Sequence changes in a minibinder against Nitrososphaerota dCMP deaminase

A methionine that meets two of the binder's helices marks this site on dCMP deaminase from Nitrososphaerota. It lies in a mostly nonpolar helical surface bordered by charged side chains.

Target sequence: MGFERPGWDEYFMLQAELAKLRSNCISRKVGAVIARGHRQIATGYNGTPPGARNCYEGGCQRCADRMAGRVEPGEDLSRCLCSHAEANAIMHCAILGIEAGRGGDLYTTYAPCLECTKMAITIGIRRFVCLERYPEDDQGLAEGAGITIEMLDRSAISRWAASIGGV

Starting 69-residue minibinder: GLDEIPEERKERNRQKPGMEEKAREFFGDAAERMVEIAKSYGEYLGISEERAREIFEQMAENAIDRVLN

All structures, and whether each change strengthens or weakens binding, are computed predictions untested by measurement. Each mutant is made from the best binder so far, called the parent, and is compared with it.

(1) Y41V, in binder helix 2, weakens the modelled interaction. Tyr41 rests against target Pro50 and hydrogen-bonds to target Asn88. Valine is shorter and has no hydroxyl, so losing that bond is a plausible cause, although the mutant cannot be placed reliably on the target.

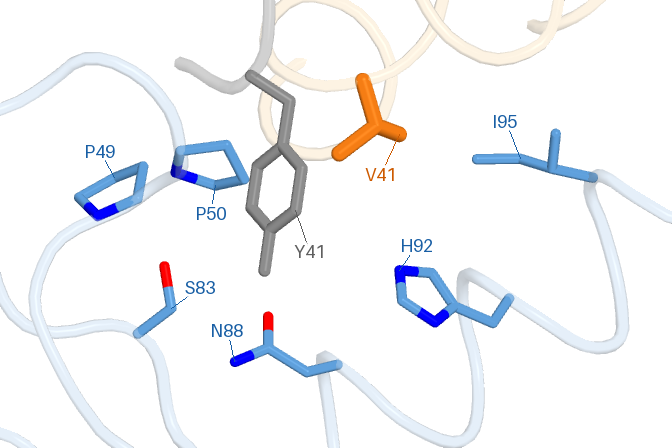
Y41V is shown with the old side chain in gray, the new one in orange, and target residues including Pro50 and Asn88 in blue. Each close-up shows one of several predicted models, with close polar atoms joined by dashes; the text goes by what most predictions agree on, which may be fewer bonds.

(2) With M19F, also in helix 2, the modelled interaction gets much stronger. Met19 has no consistent partner, whereas Phe19 lies against target Leu141. Binder Ile5 and Arg9 also gain contacts along target residues 143 to 145, suggesting that the rigid ring helps seat the binder's N-terminal region. This mutant becomes the parent.

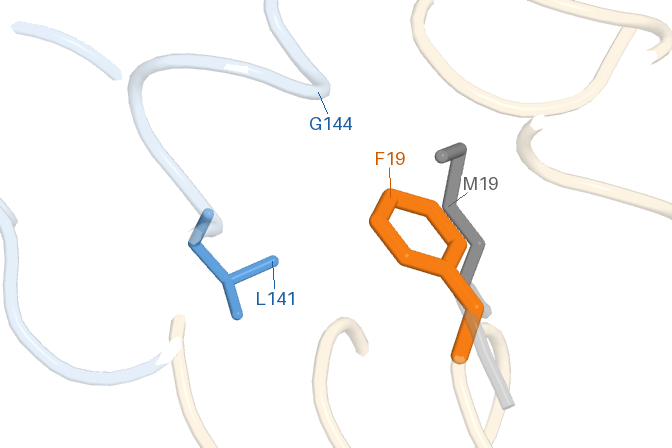
M19F is shown by target Leu141 and Gly144, with the old binder superimposed on the new pose.

(3) M34F gives a weaker predicted interaction. From helix 2, Met34 touches target Met91, Met119, Thr122 and Ile123. Phenylalanine keeps these and adds target Ile90, but binder Gln58 loses target Ile98. A flexible chain may fit this nonpolar cluster better than a bulky ring.

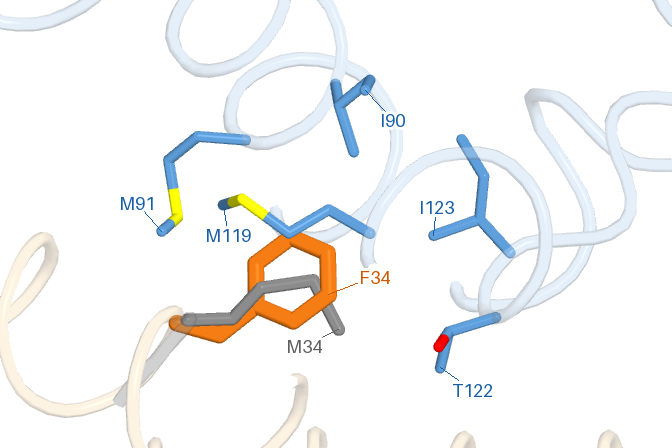
M34F is shown among target Ile90, Met91, Met119, Thr122 and Ile123.

(4) The modelled interaction becomes much weaker with A38P. Ala38 only grazes target Met91, and the mutant has no dependable bound arrangement. Proline lacks the backbone NH needed for helical hydrogen bonding and probably distorts helix 2.

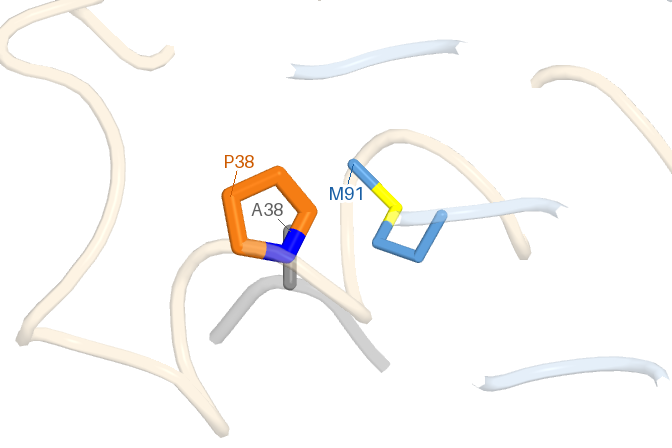
A38P is shown beside target Met91.

(5) L45Y greatly strengthens the modelled interaction. Leu45, late in helix 2, contacts target Ile95, while tyrosine lies against target Met91 and His92 and hydrogen-bonds to Asn88. Binder Tyr41 gives up its own bond to that asparagine and shifts from target Pro50 to Pro49, and binder Tyr44 gains target His92. A ring with a polar tip appears to suit this mixed surface. The change is carried forward.

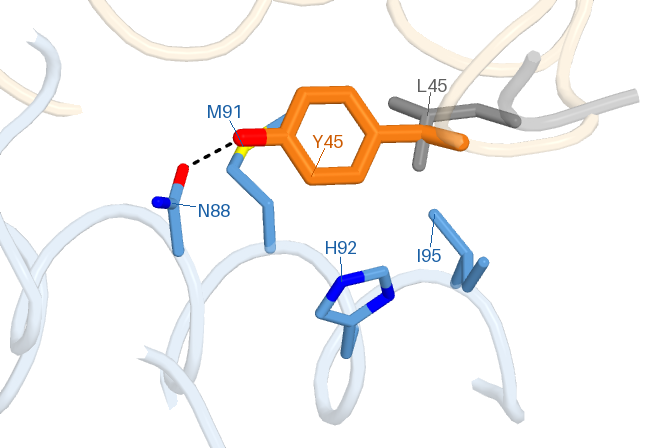
L45Y is shown with target Asn88, Met91, His92 and Ile95.

(6) I55E, in helix 3, makes the predicted interaction weaker. Ile55 brushes target Ala94 and Ile98, and glutamate makes similarly light contact with target Gly97 and Ile98. Binder Met34 also loses target Thr122. The likely cost is an unpaired charge beside a nonpolar surface.

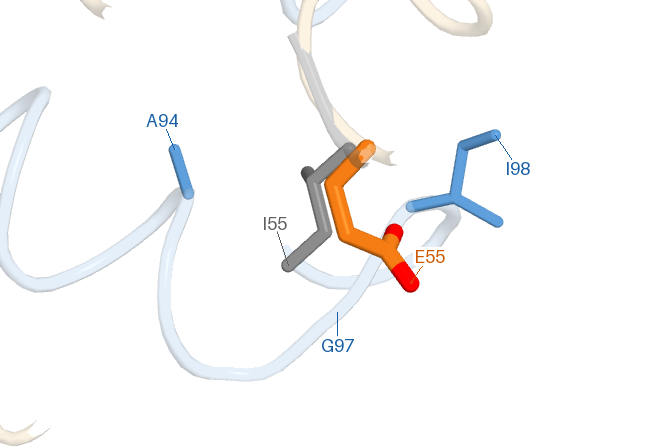
I55E is shown near target Ala94, Gly97 and Ile98.

(7) M59I leaves the modelled interaction essentially unchanged. This helix 3 position trades target Ala94 for Thr122 while keeping Ile98 and Ile123, so either nonpolar side chain seems adequate. New hydrogen bonds from binder Lys22 and Asn62 bring no evident benefit, and the parent is retained.

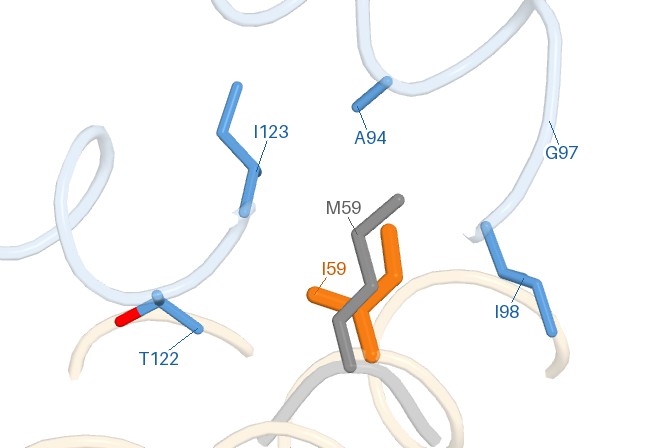
M59I is shown with target Ala94, Ile98, Thr122 and Ile123.

(8) L2F+E4A+M34I+Y41R produces a much weaker modelled interaction. In the N-terminal loop, Phe2 settles against target Arg102, Gly103 and Arg126, but Ala4 loses the backbone hydrogen bond to the last of these. Ile34 keeps only target Met119 from the nonpolar cluster, and Arg41 adds a hydrogen bond to target Ser83. Poorer packing at position 34 may contribute, but no single change can be blamed.

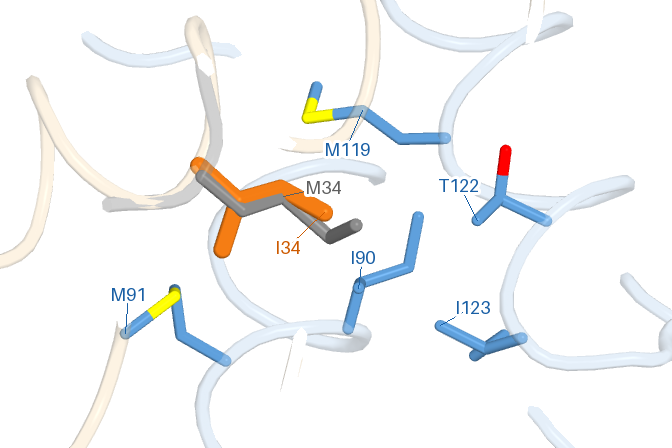
M34I is shown among target Ile90, Met91, Met119, Thr122 and Ile123.

(9) The predicted interaction holds steady with R9Q, in helix 1. Arg9 forms a salt bridge with target Glu143, hydrogen-bonds to its backbone, and touches target Gly144 and Gly146. Glutamine keeps only the Gly144 contact, which suggests that the charge pair adds little. The change is not adopted here.

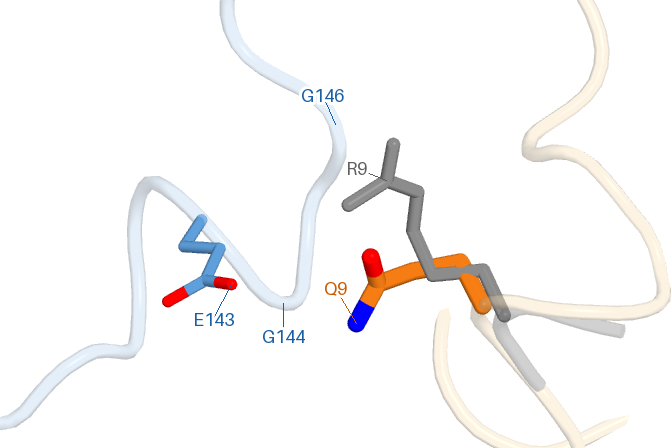
R9Q is shown beside target Glu143, Gly144 and Gly146.

(10) F56L weakens the modelled interaction. Phe56 extends from helix 3 onto target Met91 and Ala94, whereas leucine scarcely reaches the alanine. Binder Ile37 also loses target Met119. The smaller side chain probably leaves this patch underfilled.

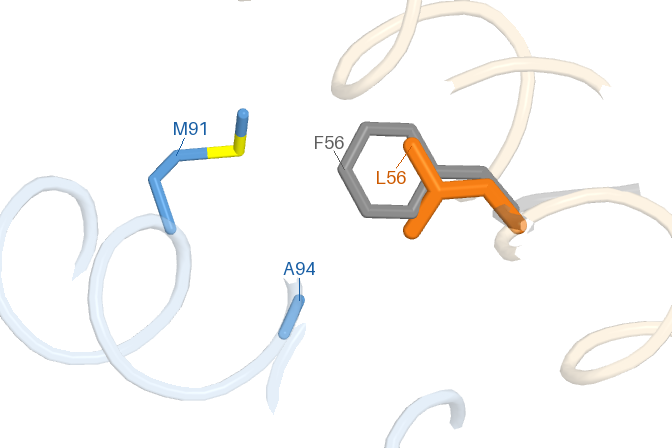
F56L is shown with target Met91 and Ala94.

(11) L2E has no appreciable effect on the modelled interaction. Leu2 skims target Arg102 and Gly103, and glutamate instead skims target Arg126. Neither side chain appears engaged enough to matter on its own, and the parent stays.

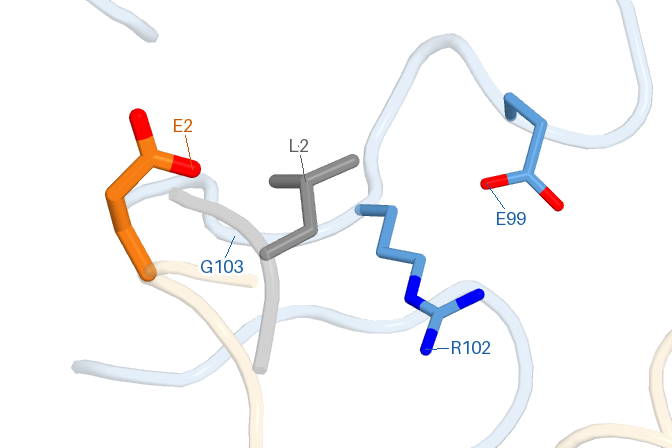
L2E is shown near target Glu99, Arg102 and Gly103.

(12) After A30V, the predicted interaction is much weaker. Both side chains sit in helix 2 against target Lys118, Met119 and Thr122, so the local contacts alone do not explain the loss. However, binder Arg9 and Asn13 lose contacts with target Glu143, Gly144 and Gly146. The branched valine may crowd a close fit and displace helix 1.

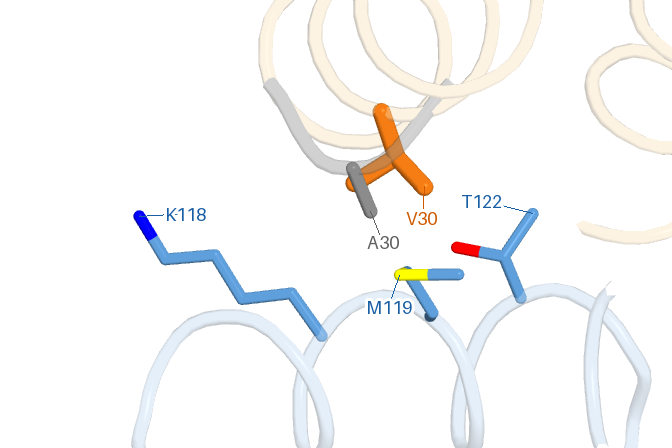
A30V is shown against target Lys118, Met119 and Thr122.

(13) Y41N leaves the modelled interaction about the same and is not kept. Tyr41 now contacts only target Pro49, which asparagine just reaches. The contrast with Y41V may arise because binder Tyr45 has since taken over the bond to target Asn88, although the replacement residues also differ.

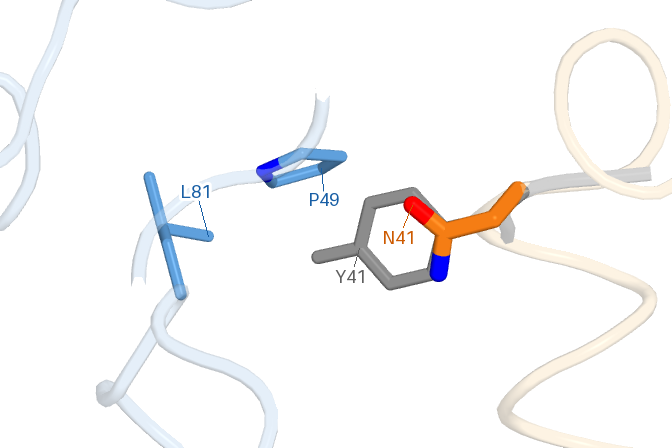
Y41N is shown near target Pro49 and Leu81.

(14) With L2E+R9Q+I55M+M59I, the modelled interaction gets stronger. Met55 reaches target Ile95, Ile59 again exchanges target Ala94 for Thr122, and Gln9 rests on target Glu143 and Gly144. The Glu2 backbone hydrogen-bonds to target Arg126, and binder Gly1 gains bonds to target Gly103 and Asp105. Only I55M is untested alone and the others are individually neutral, so the gain could come from the methionine or from the combination. All four changes enter the parent.

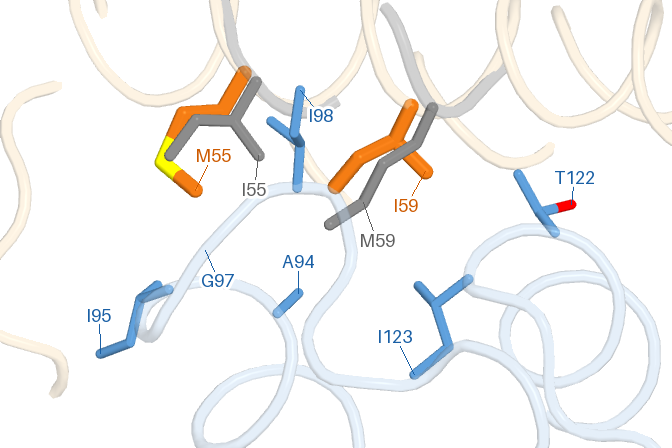
M59I and I55M are shown with target Ala94, Ile95, Ile98, Thr122 and Ile123.

(15) F27Y+D29Q+I47L+I59M greatly weakens the predicted interaction. In helix 2, Tyr27 keeps target Ile121 but loses Thr122 and Leu141, and Gln29 replaces a salt bridge to target Lys118 with a hydrogen bond. Loop residue Leu47 still touches target Ile95, while Met59 leaves target Thr122 and Ile123. Backbone bonds from binder Gly1 and Glu2 also disappear. A hydroxyl in nonpolar surroundings and the lost charge pair are plausible causes, but neither is isolated.

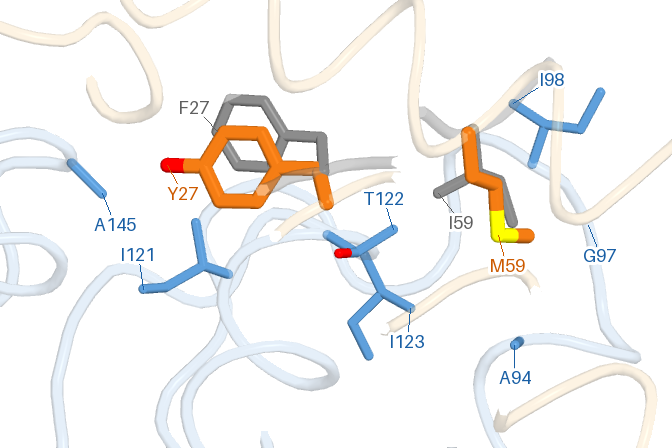
I59M and F27Y are shown with target Ala94, Ile98, Ile121, Thr122 and Ile123.

(16) A30F makes the modelled interaction much weaker. Ala30 fits against target Lys118, Met119 and Thr122, and with phenylalanine there the binder finds no reliable placement. Together with A30V, this suggests that there is room for only a small side chain.

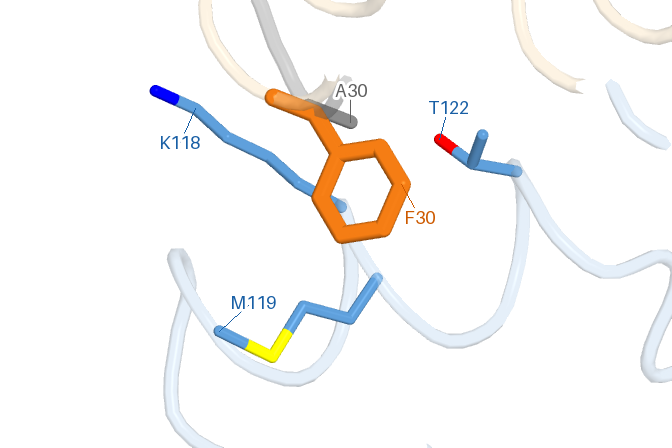
A30F is shown against target Lys118, Met119 and Thr122.

The best design is mutant 14, which carries L2E+R9Q+M19F+L45Y+I55M+M59I. Its interface is predicted with confidence, and its modelled interaction is much stronger than that of the starting binder.

Final sequence: GEDEIPEEQKERNRQKPGFEEKAREFFGDAAERMVEIAKSYGEYYGISEERAREMFEQIAENAIDRVLN

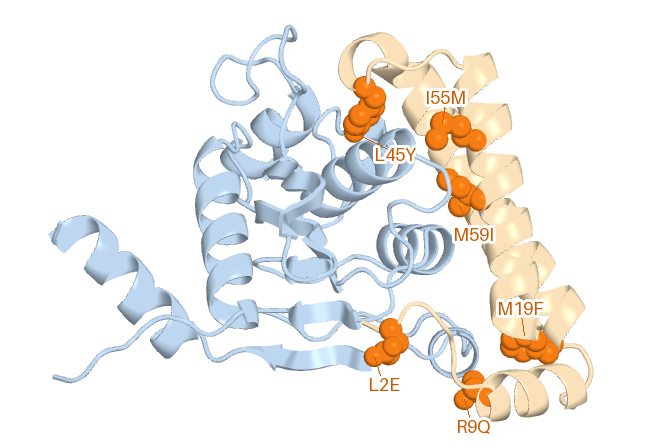
The final complex is shown with the target in pale blue, the binder in pale orange, and side chains that differ from the start as orange spheres.

The predictions favor a binder that covers the target's nonpolar surface around Met91, Met119 and Ile123 with closely matched side chains: flexible methionine at binder position 34, phenylalanine at 56 and small alanine at 30. The largest predicted gains come from aromatic residues on either side, Phe19 against target Leu141 and Tyr45 bonded to target Asn88. Nonpolar residues suit binder positions 55 and 59, while support for Phe27 and Asp29 comes only from a combined mutant. Binder positions 2 and 9 tolerate the polar replacements tried, and 41 accepts asparagine with Tyr45 present. The predictions disfavor added bulk at 30, a phenyl ring at 34, proline within helix 2, negative charge at 55 and a smaller side chain at 56.